Mutational analysis of a minibinder against a Brachyspira leucine-rich repeat protein

The starting design was an 87-residue minibinder modelled against loops near the N-terminus of a leucine-rich repeat protein from Brachyspira. All structures and outcomes described here reflect a computational prediction of the interface, and none was measured in a laboratory.

Target sequence: MTTIGDSAFGYCRKLTTITIPANVISIGDLVFSTCESLTSITFLSANPPSINGDNTFKGTILKTIYVPTGASAAYQSLKGKHGISADVVITEM

Starting design: SRRKAIEEIKKVFEENPKFSYLREYFEILEKGEESSTFEIKGKLYTANGILYMLSISKENPKIKKKLIEMFGKELAEKLIKIVEEYQ

Predicted starting complex, target first:
Amino acid sequence: MTTIGDSAFGYCRKLTTITIPANVISIGDLVFSTCESLTSITFLSANPPSINGDNTFKGTILKTIYVPTGASAAYQSLKGKHGISADVVITEM
Amino acid sequence: SRRKAIEEIKKVFEENPKFSYLREYFEILEKGEESSTFEIKGKLYTANGILYMLSISKENPKIKKKLIEMFGKELAEKLIKIVEEYQ
């Protein structure tokens, strides 16, 4: 079980996509701050990690969140929070 | 400059045995690799993420507190000063 630390991927301006392994149970604040090219994120866990900040996705262009089959309801609460657009599309893999 | 800041940070980590392993991640960052991860106190980070924390710490007391927690006060303040000087 692993935590991604606050600001861990800050300023990763080339990062376009990222996959969050199922063993990540917690994601800190500002983790993807200023990831200006980040358009999609994939969560491999059916259970969303805790996201411990209002600005975790600040400055991203996130449009799609990919989740496991059957998990989309669990991830709906991320819309409009943590710097994620309310219009983000949650798509099952 | 960002390149100059990275060079000075590498020297600081090289001189500190506890954190000397971080030098190579800043070398990889200089070559354009942004997403290689390492652990500090059981949490994942990237070299770019550490630079980001350093660059925003003056305006963000919570981030400065976390840098002190990660590196100790003396080392954290030294790293912050490098980024202020060379950015």
């Amino acid at each position: 079980m692993t935590t991604i630390g606050d600001s861990a991927f800050g300023y990763c301006r080339k990062l376009t996509t990222i996959t969050i392994p199922a063993n990540v149970i917690s994601i800190g604040d500002l983790v993807f701050s200023t990831c200006e090219s980040l358009t999609s994120i994939t969560f491999l866990s059916a259970n969303p990690p805790s996201i411990n900040g209002d600005n975790t996705f600040k400055g991203t262009i996130l449009k799609t969140i990919y989740v496991p089959t059957g998990a989309s309801a669990a991830y709906q609460s991320l819309k409009g929070k943590h710097g994620i657009s309310a219009d983000v599309v949650i798509t099952e893999m | 400059s960002r390149r100059k800041a990275i060079e000075e940070i590498k020297k600081v980590f090289e001189e500190n045995p506890k954190f000397s392993y971080l030098r190579e991640y800043f070398e990889i960052l200089e070559k354009g690799e942004e997403s290689s991860t390492f652990e500090i106190k059981g949490k994942l980070y990237t070299a770019n993420g550490i630079l980001y924390m350093l660059s925003i710490s003056k305006e963000n007391p919570k981030i400065k507190k976390k840098l002190i927690e990660m590196f100790g006060k003396e080392l954290a303040e030294k790293l912050i000063k490098i980024v202020e000087e060379y950015q």

The binder's second strand ran alongside the first residues of the target. Binder L44 formed backbone hydrogen bonds with target T3 and G5 and rested against T2, while its neighbours K43 and Y45 together covered target T3, G5 and A8. In the following loop, T46 hydrogen bonded to the backbone of target A8 and, with binder T37, lay against target F9. Binder E34 reached target C12 and K14 and hydrogen bonded to the backbone of R13 and K14.

On the binder's third helix, N48 engaged target Y11, M53 met target S7, and Y52 lay among target S7, G10, Y11 and S33, with a hydrogen bond to S33. On the fourth helix, I63 touched target L30 and K66 formed a salt bridge with target D6. Each round was built on and compared with the best design so far, called the reference.

Round 1 combined L44R and Y52F in the binder, and predicted affinity fell sharply. The variant could not be placed reliably on the target. Arginine put a long, charged side chain on the strand beside target T2, and phenylalanine removed the hydroxyl available for bonding to target S33. Either could have been responsible, and the starting design remained the reference.

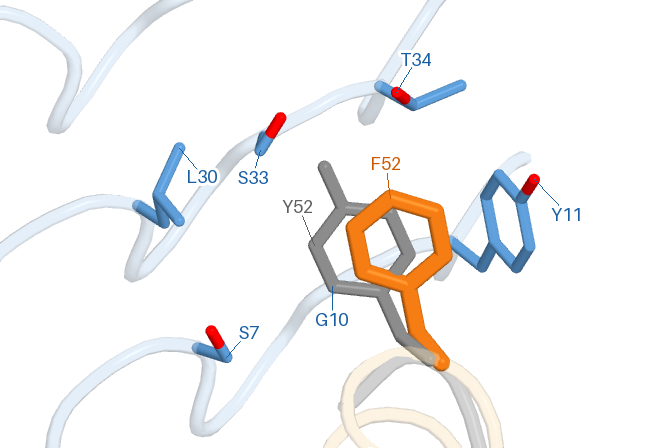
Y52F, overlaid on the earlier pose near target S7, G10, Y11 and S33, with the old side chain in gray, the new one in orange and target residues in blue. Here and below, any dashes link polar atoms that lie close in one sampled model; only those that persist from model to model count as bonds in the text.

Round 2 introduced S35I and K43M, which together were predicted to be helpful. In its loop, serine 35 had only grazed target F9, whereas isoleucine packed against it. Methionine on the strand kept the lysine's contacts with target T3 and G5 without the charge. Elsewhere, binder N48 gained contact with target C12 and a hydrogen bond to the G10 backbone, and binder K66 lost its packing against target D6. Better nonpolar coverage is a plausible explanation, although neither mutation was tested alone. Both were carried forward.

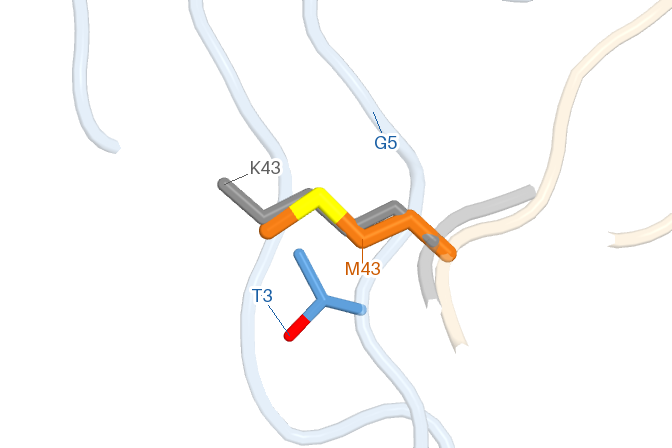
K43M beside target T3 and G5.

In round 3, L44I with Y52E was computed to be strongly unfavorable. No dependable binding arrangement emerged. In the reference, L44 lay against target T2 and I4, and isoleucine preserved its nonpolar character while moving the branch closer to the backbone. Glutamate was the larger chemical change, replacing the ring beside target G10 and Y11 with a charged group that is costly to bury. This round could not separate the two effects, and both mutations were dropped.

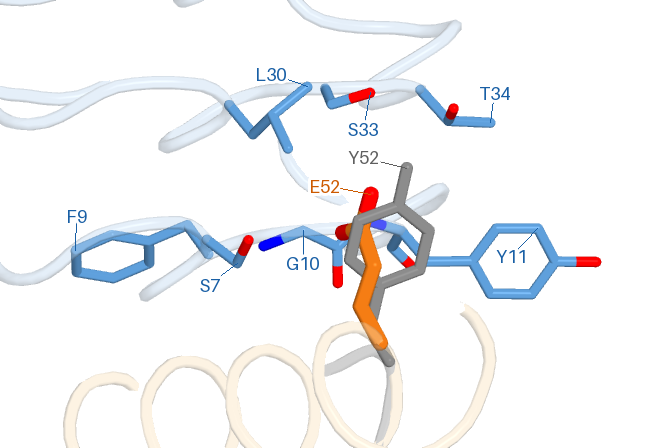
Y52E, superimposed on the earlier pose, among target S7, G10, Y11 and S33.

Round 4 tested Y52L alone, and it was predicted to be very harmful. Leucine still reached target S7, G10 and Y11, but both the packing and the hydrogen bond with S33 disappeared. Binder N48 also shifted its packing from target C12 to Y11 and lost its bond to G10. A nonpolar side chain was apparently not enough at this helix position, where tyrosine offered a flat ring, longer reach and a polar tip. Y52 was retained.

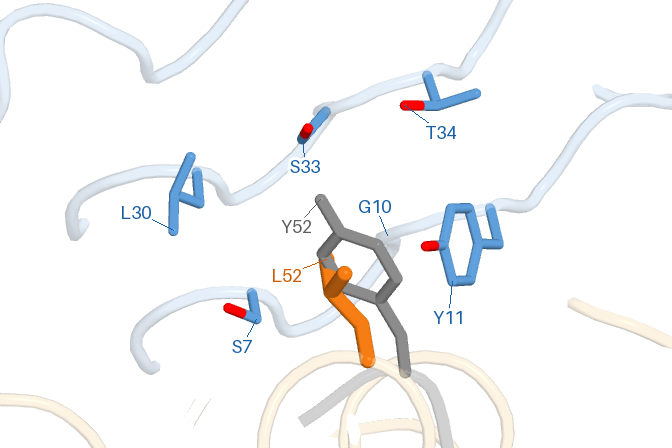
Y52L with target S7, G10, Y11, L30, S33 and T34.

With T46Y in round 5, predicted affinity fell steeply. Threonine had held the binder loop against the backbone of target A8 and next to F9, and the variant had no well-defined position on the target. A residue this close to the target's main chain probably has little room for an aromatic ring. The reference was unchanged.

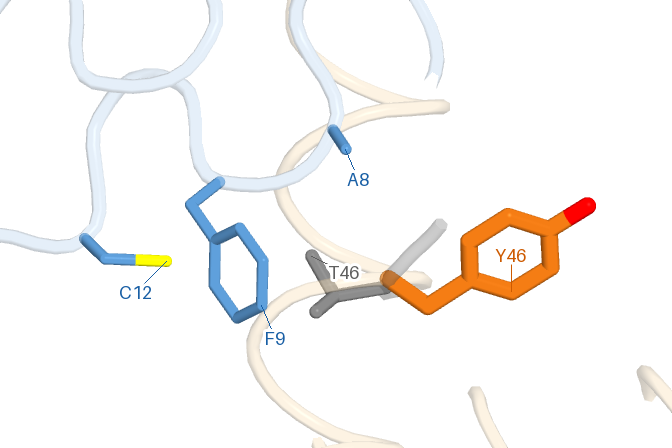
T46Y, placed on the earlier pose, near target A8, F9 and C12.

Round 6 made the loop mutation E34Q, which was computed to be unfavorable. Glutamate had touched target C12 and K14 and hydrogen bonded to the backbone of R13 and K14, whereas glutamine kept no consistent contact. The two side chains are similar in size, so the difference likely lay in the carboxylate, which accepts hydrogen bonds well from backbone NH groups and complements this positively charged stretch. E34 stayed.

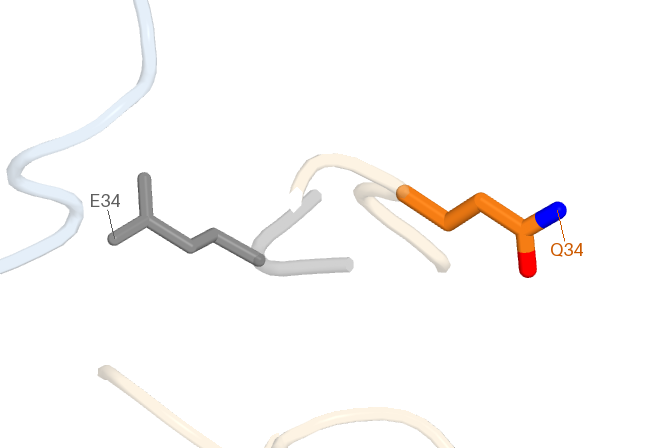
E34Q, with the earlier binder superimposed on the new pose and no target residue drawn.

T46L, in round 7, was predicted to be highly harmful and was not kept. The threonine's contacts with target A8 and F9 gave way to an uncertain placement of the whole binder. Leucine and tyrosine are both larger than threonine, and neither has a hydroxyl near the backbone. Together they suggested that this site needs a compact residue able to hydrogen bond at short range.

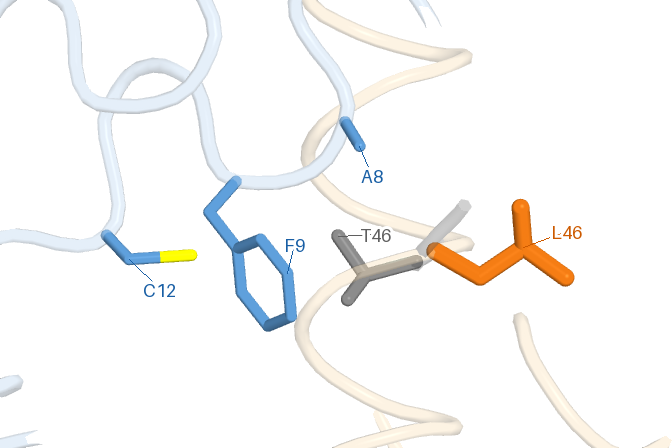
T46L, overlaid on the earlier pose, beside target A8, F9 and C12.

Round 8 examined L44K, and predicted affinity fell by a large margin. The backbone hydrogen bonds to target T3 and G5 survived, as did contact with T2, but packing against I4 was lost. Binder N48 again moved from target C12 toward Y11. Strand pairing alone therefore seemed insufficient, with a nonpolar side chain better suited than lysine to lie beside target I4. The reference kept its leucine.

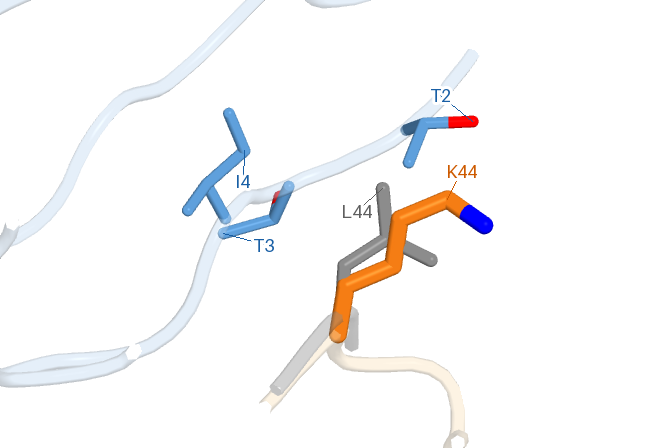
L44K alongside target T2, T3 and I4.

In round 9, N48G was computed to be markedly unfavorable. Asparagine had bonded to the backbone of target G10 and Y11 and touched C12, while glycine only brushed G10 and Y11. New contacts appeared nearby: binder G49 formed a backbone hydrogen bond with target G10, binder L51 met target Y11, and binder Y52 met target T34. These apparently did not make up for the missing side chain, and glycine may also have loosened the third helix. The mutation was discarded.

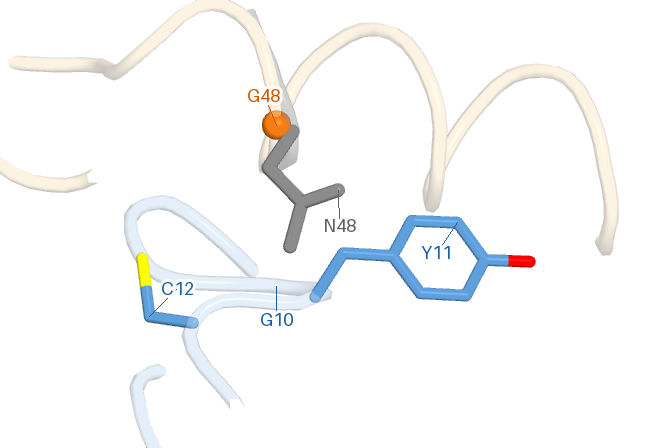
N48G next to target G10, Y11 and C12.

Round 10 paired Y45V with I63T, a combination predicted to be severely harmful. The modelled complex was too uncertain to assign new contacts. Valine shrank the strand residue that had covered target G5 and A8, and threonine put a polar group on the fourth helix opposite target L30. Both plausibly reduced nonpolar contact, but their shares were unknown, and neither was retained.

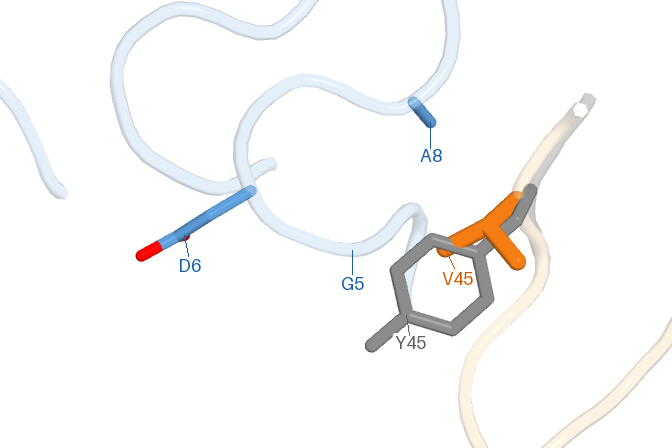
Y45V near target G5, D6 and A8.

Round 11 introduced M53S on the third helix, and predicted affinity rose. Methionine had rested against target S7, whereas serine made only marginal contact with D6 and S7. The contacts did not explain the gain, although a small polar residue may suit this polar patch better than a long hydrophobic one. M53S joined S35I and K43M in the reference.

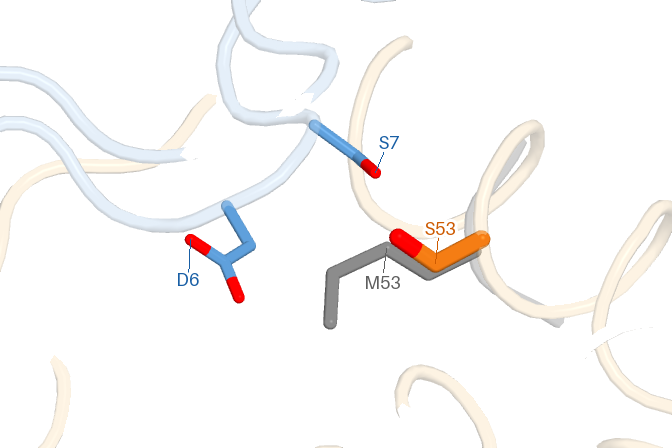
M53S beside target D6 and S7.

In round 12, N48I was predicted to be very harmful and was rejected. The binder no longer adopted a clear orientation on the target. Isoleucine removed the amide that had bonded to target G10 and Y11, and it branches at the beta carbon, the side-chain atom nearest the backbone. That bulk may have crowded the place where the helix meets the target loop.

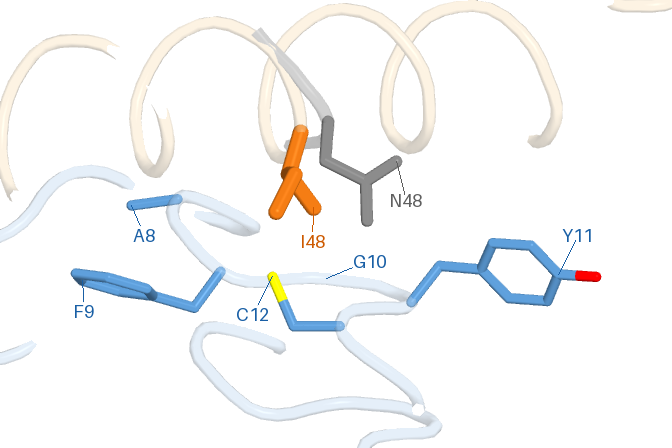
N48I, superimposed on the earlier pose, with target A8 through C12.

Round 13 tried N48T, for which predicted affinity also fell sharply. Again no reliable complex was obtained, and asparagine remained. Threonine is polar but shares isoleucine's beta branch, and it may be too short to reach target C12. Polarity alone did not appear to satisfy this position.

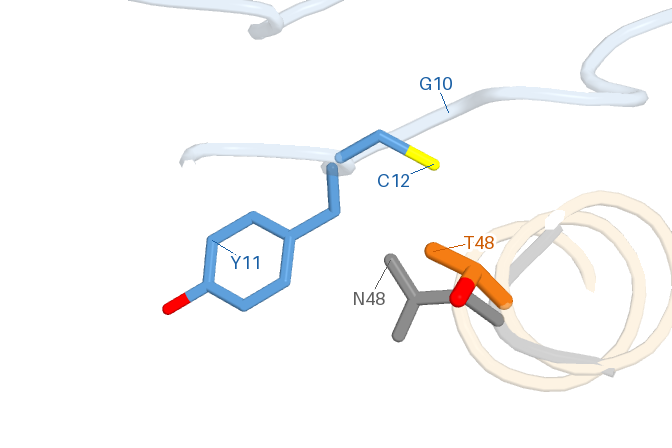
N48T, placed on the earlier pose, near target G10, Y11 and C12.

Round 14 tried N48Q, which was computed to be favorable. Glutamine gave up the hydrogen bonds to the backbone of target G10 and Y11 and lay against both Y11 and C12, so those bonds were evidently dispensable. Taken with glycine, isoleucine and threonine, the result suggested a preference for a side chain that is slender near the backbone and long enough to reach across the target loop. Glutamine is also generally better suited to helices than asparagine. N48Q entered the reference.

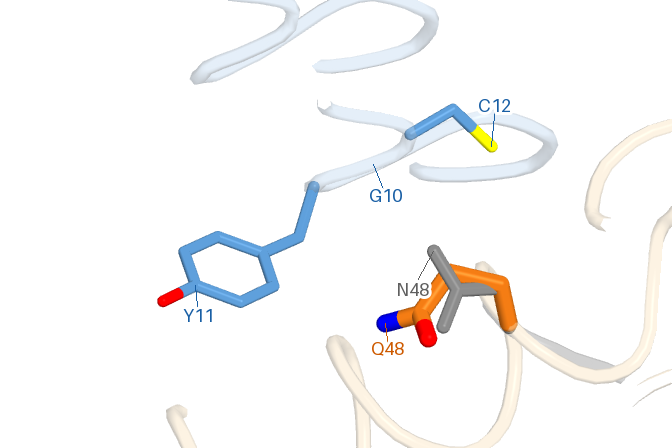
N48Q with target G10, Y11 and C12.

Round 15 combined G49V and I56L on the third helix, and the pair was predicted to be strongly harmful. The binding geometry became indeterminate. Binder G49 had sat just at the edge of contact with target S7 through G10, and I56 had skimmed target L30. Valine may have obstructed the close approach that glycine allowed, although an effect of I56L could not be excluded. Neither was kept.

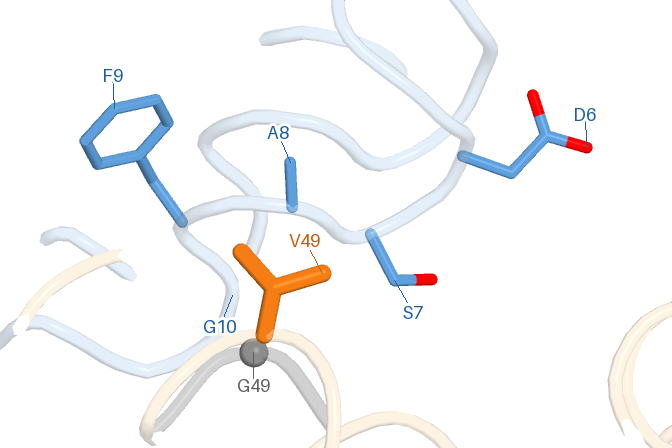
G49V, overlaid on the earlier pose, beside target D6 through G10.

In round 16, L44I with I63F was predicted to be harmless, leaving modelled affinity about the same. Isoleucine kept the backbone bonds to target T3 and G5 and the contact with I4, but lost T2. Phenylalanine reached target D6 as well as L30. Binder K62 gained a salt bridge with target D29, while binder I35 lost its packing against target F9, so gains and losses may have cancelled. The tolerance of L44I here pointed toward Y52E as the main problem in round 3, though the backgrounds differed. The reference was not replaced.

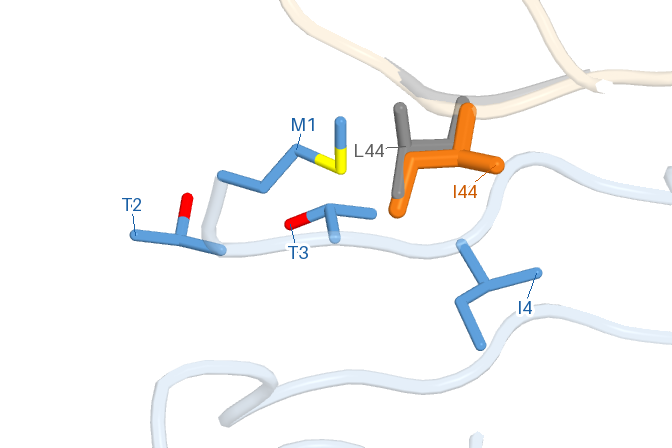
L44I alongside target M1, T2, T3 and I4.

The best design overall was that of round 14, carrying S35I, K43M, N48Q and M53S. Its predicted affinity was far above that of the starting design. The interface was modelled with confidence and included a backbone hydrogen bond from binder G32 to target K14.

Final design: SRRKAIEEIKKVFEENPKFSYLREYFEILEKGEEISTFEIKGMLYTAQGILYSLSISKENPKIKKKLIEMFGKELAEKLIKIVEEYQ

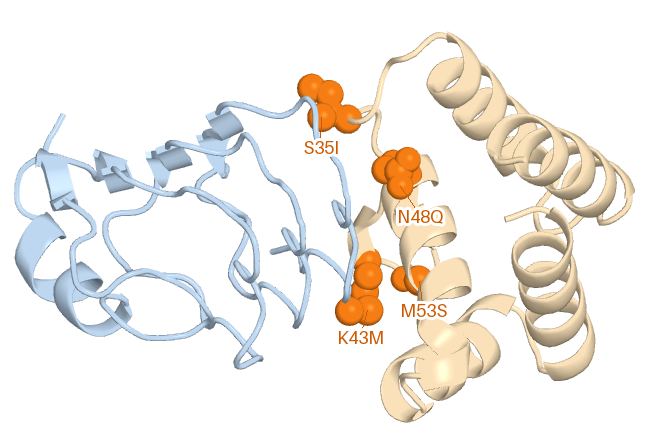
The whole final complex, with the target in pale blue, the binder in pale orange and side chains that differ from the start as orange spheres.

Overall, the predictions favored a binder that pairs its strand with the backbone of target T3 and G5 and presents a nonpolar side chain at position 44 to target I4. They also favored a compact threonine at binder position 46 against target A8 and F9, a glutamate at 34 for the backbone of target R13 and K14, and a tyrosine at 52 spanning target S7, G10, Y11 and S33. Glutamine was preferred at binder position 48, against target Y11 and C12, and serine over methionine at 53. Nonpolar residues at 35 and 43 were supported as a pair, and the case for keeping Y45 and G49 likewise rested on paired mutations. The changes to avoid, by these predictions, were a positive charge at 44, bulk at 46, glycine or beta branching at 48, loss of the charge at 34 and replacement of the tyrosine at 52.